# Redesigning a nanobody against an IDEAL domain-containing protein

The target was an IDEAL domain-containing protein from Bacillaceae, possibly one domain of a longer chain.

Target sequence: MEKLKIGDWVYYTGDEQQLEGALGYVDRIIDSYCVIEFVQDYNGKRLNRRKICTIEELIPAKSKSPMTKEDFDTLIDLALATRDFEWCKQLMEQLKGPKNDKVG

Starting nanobody (VHH): QVQLVESGGGSVQAGGSLRLSCAASGRTFSRYYMAWFRQAPGKERENVAVILRGGFNTYYAESVKGRFTISRDNAKNTVYLQMNSLKPEDTAVYYCAAVEGYYGDRDDPSNYDYWGQGTQVTVSS

In silico complex, binder last:
Amino acid sequence: MEKLKIGDWVYYTGDEQQLEGALGYVDRIIDSYCVIEFVQDYNGKRLNRRKICTIEELIPAKSKSPMTKEDFDTLIDLALATRDFEWCKQLMEQLKGPKNDKVG
Amino acid sequence: QVQLVESGGGSVQAGGSLRLSCAASGRTFSRYYMAWFRQAPGKERENVAVILRGGFNTYYAESVKGRFTISRDNAKNTVYLQMNSLKPEDTAVYYCAAVEGYYGDRDDPSNYDYWGQGTQVTVSS
């Protein structure tokens, strides 16, 4: 639980109350801090909010993320920019999935 | 530890209103995400509404959106459910639930650690 990875989905549980319950992914990890790109608030409204968070402010997402095609494209670009080709492969497989849901 | 006690249930005619209260005892009420669930006879317990710690973020099941309002008063350790325009299909036992350290699947009762005993709401046509 304590070890988050780039690309992991998380919910915000810190003290910024308006952001509470927002869903994002880990964009970068710097020591004990995570740079999170929040893409959706608790009610499903799309966000474009970048925030540096401590691990204690984050909860790993257990359920399938409501990730859009734009979110996948952004993560694939990040994986390519960091030369993480295994992650890129995983993202491509998630995008194709056995059940191709129209998440948005 | 927290204990939850619901009140405000009763019988009303269709189109009427009721206000449920859930009083919490114990430490740190302000740190809990609070929810209302309901269970009609022969059906599974379903999420009705959720309110996060600060009261800024809320969620409503589609079947009650626009008719029900969840709110909280952290100074009084109480969460409320205002139910307007009640319909016979709203008849159920309503439960208050709480959790700290939320996991995001608001519809799954197993994600909530504390529950009240329930209060009956009956809506007659």

The site of interest combined a helical stretch of the target (K69, E70, D73, T74, I76, D77, L78, L80, A81) with its strand residues Y25, D27 and E37 and loop residue N48. Numbering is sequential along each chain rather than by an antibody scheme, and residues belong to the binder unless assigned to the target. All structures and outcomes here were computed, not measured. Each trial modified the best design so far, called the parent sequence.

## Trial 1: N57I/Y103L

N57I/Y103L scored below the starting sequence. Both changes replaced polar groups with hydrocarbon, in CDR2 and CDR3 respectively, but neither design had a reliable pose from which to explain the loss.

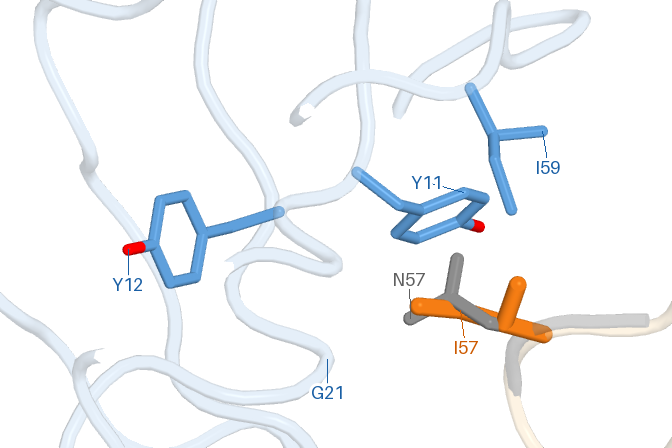
N57I near target Y11, Y12, G21 and I59, with the old binder overlaid on the new pose (old side chain gray, new orange, target blue). Each close-up shows one of several predicted models, with close polar atoms joined by dashes; only those that persist from model to model count as bonds in the text.

## Trial 2: L52W/R106Q

Predicted binding was weaker with L52W/R106Q, which enlarged a CDR2 side chain and removed a CDR3 charge. Placement remained too uncertain to interpret, and the starting sequence was retained.

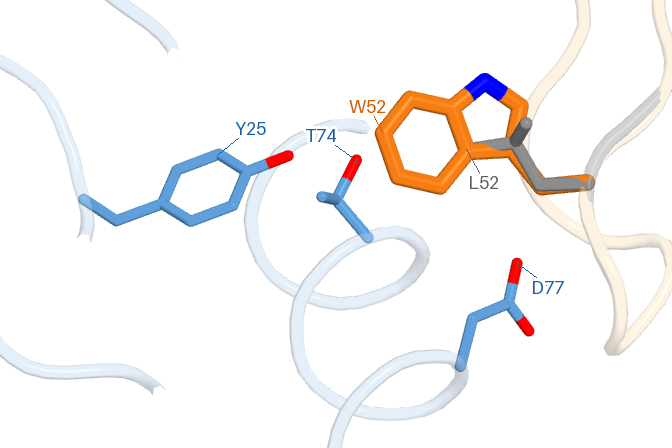
L52W near target Y25, T74 and D77, with the old binder overlaid on the new pose.

## Trial 3: G54Y/F56Y

G54Y/F56Y gave a predicted gain and became the parent sequence. CDR2 now had a defined position: Y54 hydrogen-bonded to target D15 and lay against target Q17 and E20, its backbone also bonding to the latter. Y56 rested on target Q18. Tyrosine offers both a broad ring and a hydroxyl, which plausibly suited this polar patch, although neither change could be credited alone.

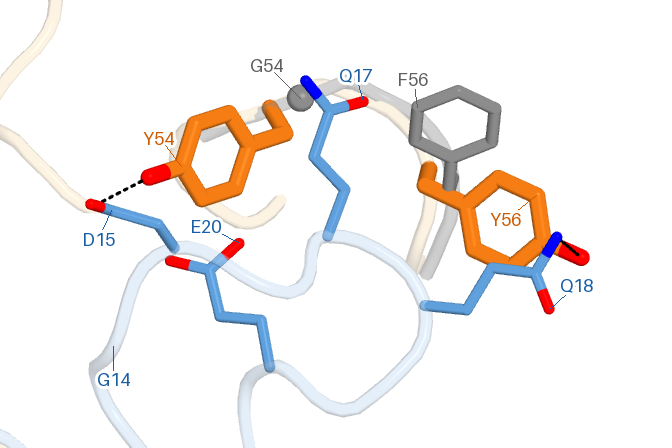
G54Y/F56Y with target G14, D15, Q17, Q18 and E20.

## Trial 4: N57D/G104N

With N57D/G104N, predicted affinity decreased and the pose became uncertain. N57 had hydrogen-bonded to the backbone of target Q17 and E20, while G104 in CDR3 only grazed target Y11. Aspartate lacks the amide donor and adds charge beside a glutamate, a possible cause that the paired change left unproven.

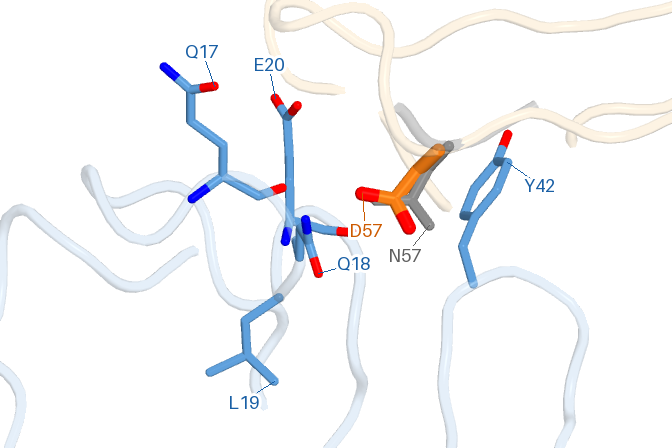
N57D with target Q17, Q18, L19, E20 and Y42.

## Trial 5: L52Y

L52Y was predicted to bind worse. Leucine had nestled against target E20 and Y42, and the variant could not be placed reliably. The longer, rigid ring may have fitted that space poorly.

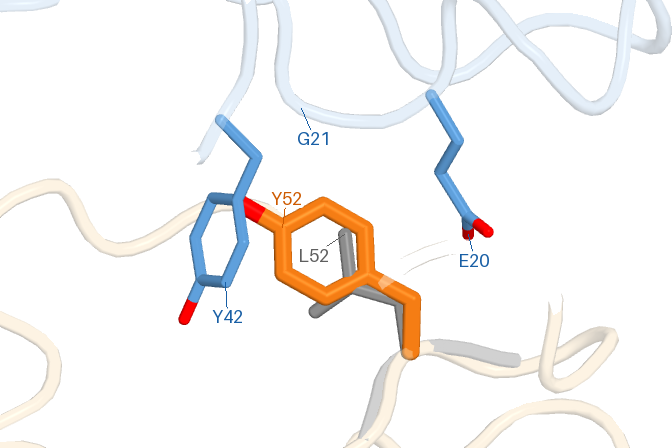
L52Y overlaid on the earlier pose, beside target E20, G21 and Y42.

## Trial 6: Y54H/Y103D

Y54H/Y103D produced a large predicted loss. Y103 had contacted target Y11, T13, E20, G21, Y42 and I59, hydrogen-bonding to the glutamate. No dependable pose remained. Replacing that ring with a small acid probably cost packing and introduced repulsion, though losing Y54 may also have mattered.

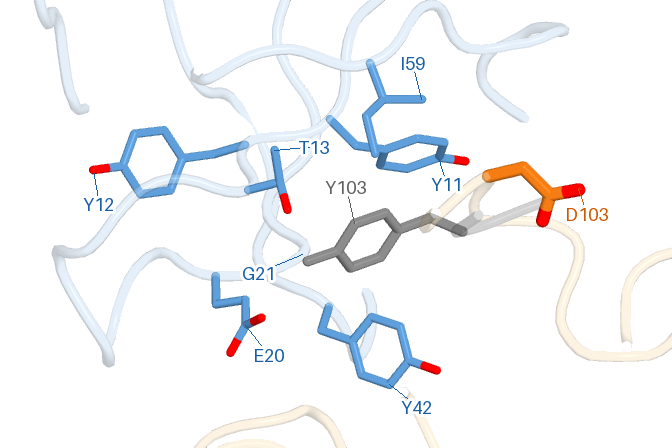
Y103D among target Y11, T13, E20, Y42 and I59.

## Trial 7: Y56P

Y56P scored below the parent sequence, with no settled pose. Proline removed the ring that had met target Q18 and may also have constrained the CDR2 backbone unfavorably.

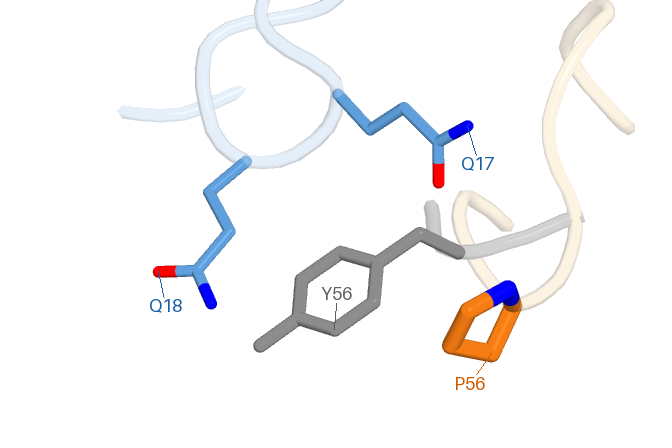
Y56P beside target Q17 and Q18.

## Trial 8: L52H/R53F

L52H/R53F made predicted binding much weaker and left the placement unresolved. R53 had formed hydrogen bonds to target T13 and a salt bridge to target E20, neither of which a phenyl ring can supply. Histidine may additionally have disturbed the packing at position 52.

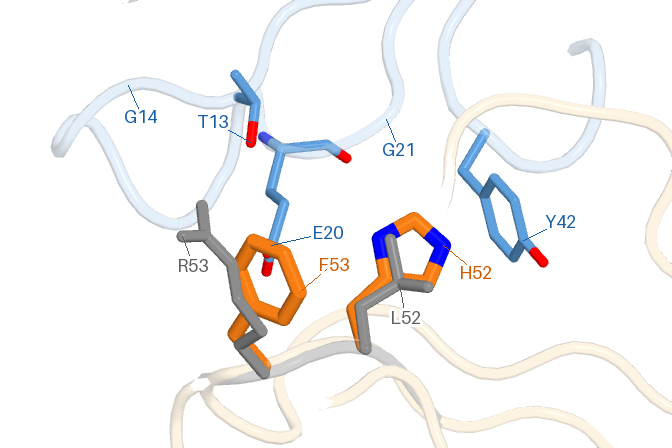
L52H/R53F overlaid on the earlier pose, near target T13, E20 and Y42.

## Trial 9: Y56R

Predicted affinity decreased with Y56R, and no clear pose emerged. A positive charge did not substitute for the ring against target Q18, despite the acidic surroundings. Together with proline, this suggested a preference for an aromatic residue here.

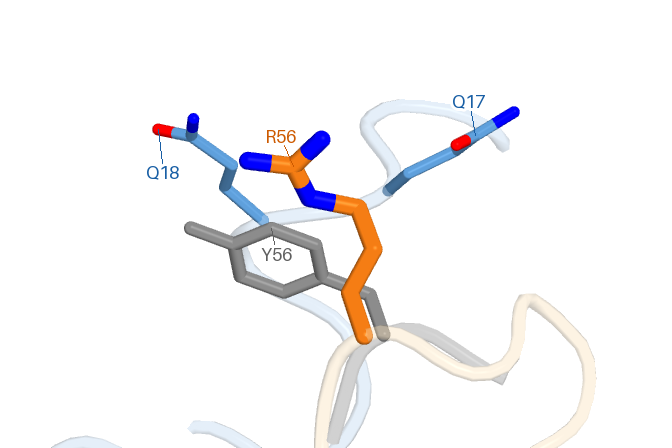
Y56R beside target Q17 and Q18.

## Trial 10: Y54K

Y54K scored far below the parent sequence. Lysine could in principle have paired with target D15 or E20, yet the pose became unreliable. This single change suggested that tyrosine's flat packing surface and hydroxyl mattered more than complementary charge.

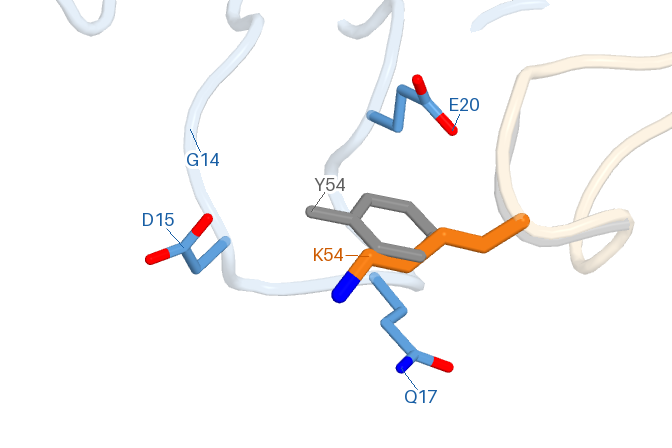
Y54K overlaid on the earlier pose, near target D15, Q17 and E20.

## Trial 11: T58W

A large predicted loss followed T58W in CDR2. T58 had bonded to target N43 through its backbone, which tryptophan could also do, so that contact did not explain the result. The variant had no trustworthy pose to inspect.

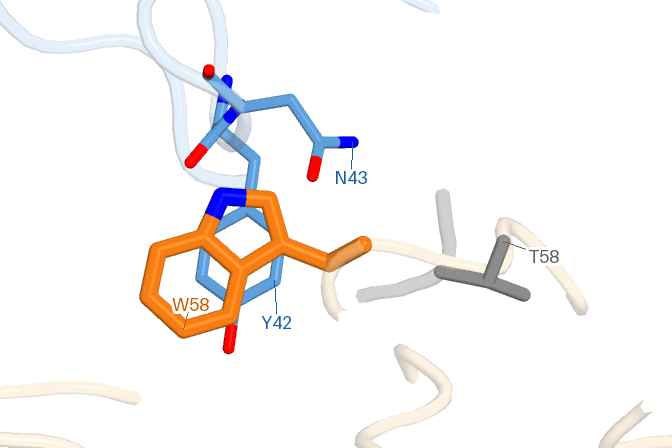
T58W overlaid on the earlier pose, beside target Y42 and N43.

## Trial 12: Y103W

Y103W was predicted to bind worse, leaving the trial 3 design as the parent sequence. Tryptophan preserved aromatic character but lacked the hydroxyl for bonding to target E20, and its placement was uncertain. Tyrosine's size and polarity apparently fitted better.

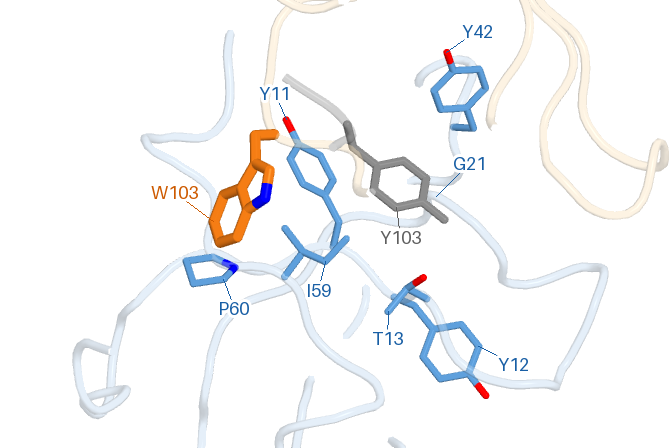
Y103W overlaid on the earlier pose, among target Y11, T13, Y42 and I59.

## Trial 13: R53K

R53K increased predicted affinity and was carried forward. Although the charge was conserved, the nanobody moved. Arginine had engaged target T13 and E20, whereas lysine hydrogen-bonded to target Y25, formed a salt bridge with target E37 and bonded through its backbone to target D77. V50 lost contact with target Y42, and Y54 now lay against target D27, D77 and L78. The compact ammonium group may have suited this site better than a broad guanidinium.

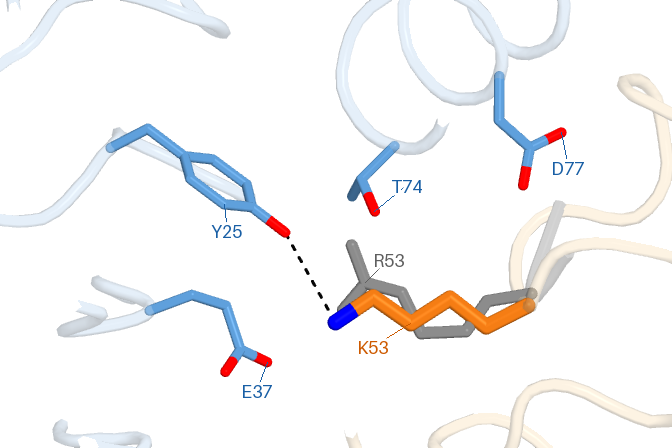
R53K near target Y25, E37, T74 and D77, with the old binder overlaid on the new pose.

## Trial 14: Y54N/E100N

Y54N/E100N scored below the new parent sequence. Y54's packing and its hydrogen bond to target D27 disappeared as the binder shifted, putting N54 at target Q17 and E20. In CDR3, E100 had only brushed target N48, and N100 found no stable partner. Losing the ring therefore seemed the likelier cause, though it was not isolated.

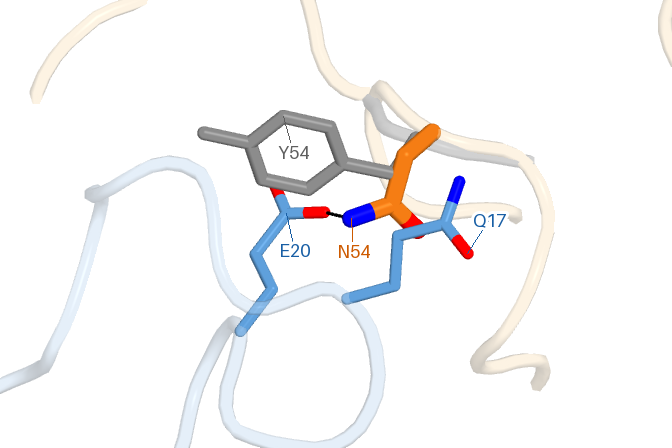
Y54N near target Q17 and E20, with the old binder overlaid on the new pose.

## Trial 15: Y33L/Y54K

Predicted binding weakened with Y33L/Y54K. The binder again moved to the earlier patch, where K54 formed a salt bridge with target D15. In CDR1, Y33 had lacked a steady contact, and L33 merely skimmed target Y42. As in trial 10, charge appeared a poor replacement for the ring at position 54.

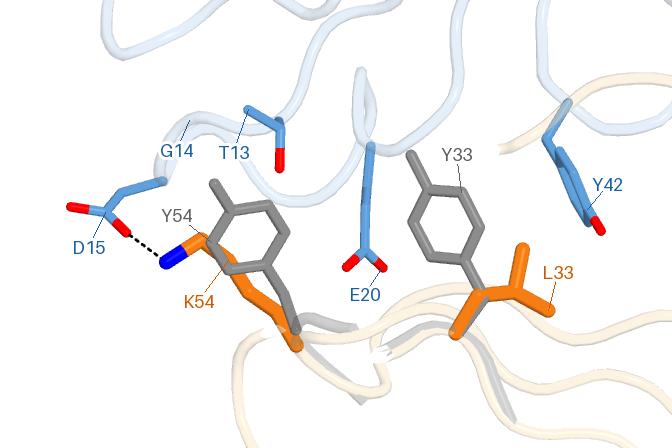
Y33L/Y54K near target D15, E20 and Y42, with the old binder overlaid on the new pose.

## Trial 16: R106W

R106W sharply decreased predicted affinity. R106 had made a salt bridge with target D73 while sitting near the positive target K69. Tryptophan removed both attraction and repulsion, and the pose became indeterminate. The salt bridge probably outweighed the repulsion, although added bulk may also have hurt.

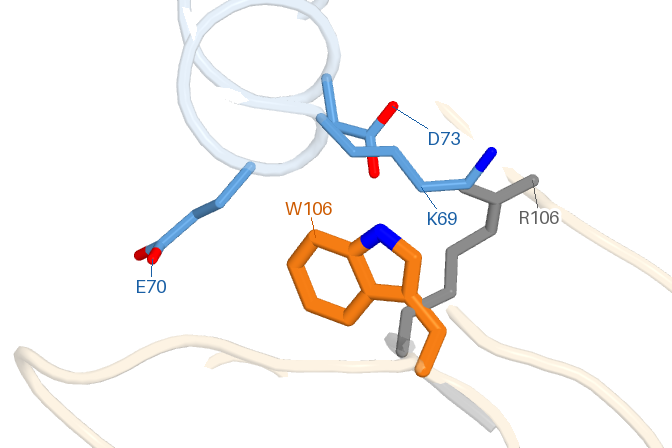
R106W overlaid on the earlier pose, beside target K69, E70 and D73.

## Trial 17: K53R/Y59K

K53R/Y59K gave a predicted loss and was discarded. The restored arginine returned to target E20, while CDR2 position 59 exchanged its hydrogen bond and packing with target D73 for contact with target Y42. This fitted trial 13, where position 53 alone had switched the modelled site.

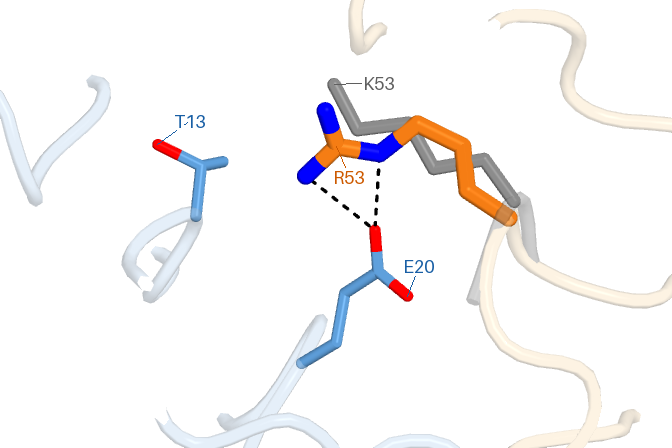
K53R near target T13 and E20, with the old binder overlaid on the new pose.

## Trial 18: G101T/G104D

G101T/G104D strengthened predicted binding and became the parent sequence. G104 had lacked a stable partner, but in the shifted pose D104 lay against target K69, and Y102 gained packing against target D73. Position 101 stayed peripheral, grazing target R46 and N48 before and only the arginine afterward. An acid near the lysine, or a CDR3 stiffened by losing two glycines, could have helped.

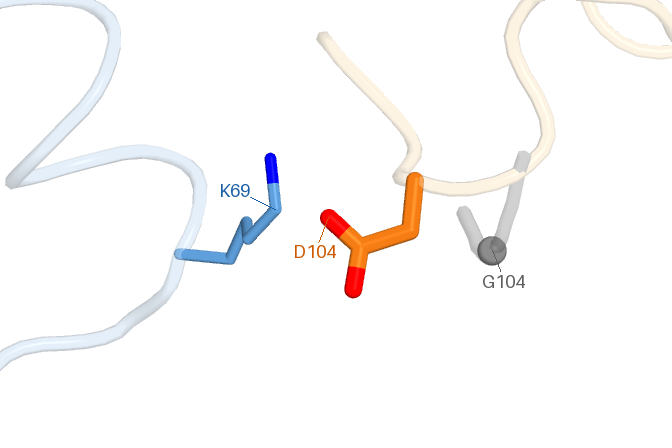
G104D beside target K69, with the old binder overlaid on the new pose.

## Trial 19: Y59K

Y59K alone scored above the parent sequence and was kept. The hydrogen bond to target D73 was lost and K59 made no persistent contact, but D104 gained a salt bridge with target K69. The benefit may have been indirect, perhaps through longer-range attraction to the acidic surface. It also pointed to K53R as the likely liability in trial 17.

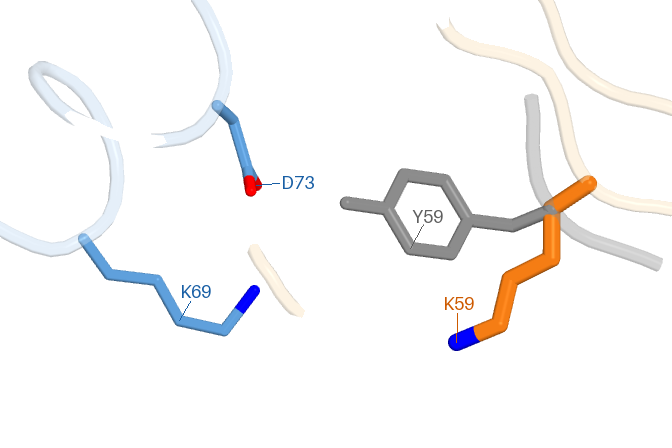
Y59K with target K69 and D73.

## What the predictions favor

The best design carried R53K/G54Y/F56Y/Y59K/G101T/G104D. It scored far above the start, with a moderately confident predicted interface.

Final sequence: QVQLVESGGGSVQAGGSLRLSCAASGRTFSRYYMAWFRQAPGKERENVAVILKYGYNTKYAESVKGRFTISRDNAKNTVYLQMNSLKPEDTAVYYCAAVETYYDDRDDPSNYDYWGQGTQVTVSS

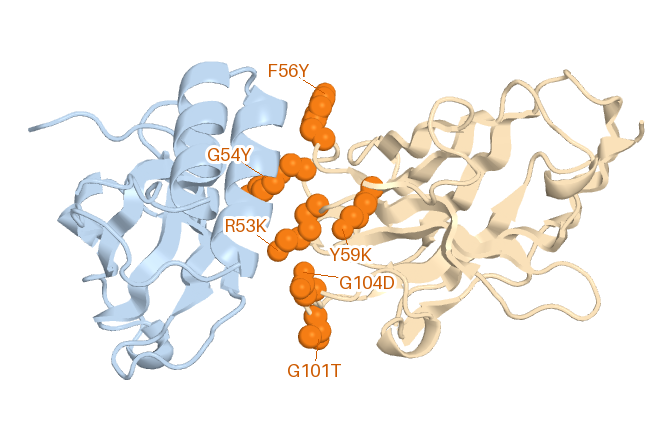
The final complex, with the target pale blue, the binder pale orange and side chains differing from the start as orange spheres.

The modelled interface centered on target D77, which hydrogen-bonded to the CDR2 backbone from K53 through N57. Around it, L52 contacted target D73 and D77, Y54 bonded to target Y25 and D27, and Y56 covered target L80 and A81. In CDR3, Y102 and R106 engaged target D73, while D104 paired with target K69 despite lying near that same acid. From CDR1, R31 bonded to the backbone of target N48, and Y33 to target E70.

The predictions thus favor lysine over arginine at 53, tyrosine at 54, arginine at 106 and, alongside K53, lysine at 59. Threonine at 101 and aspartate at 104 are supported only as a pair, and Y102 only by its contacts. They also favor keeping leucine at 52, an aromatic ring at 56 and asparagine at 57, although these positions were varied only before the binder changed sites. They disfavor bulky aromatics at 52, 58 and 106, replacing Y103, and trading the rings at 54 or 56 for positive charge simply because the target is acidic.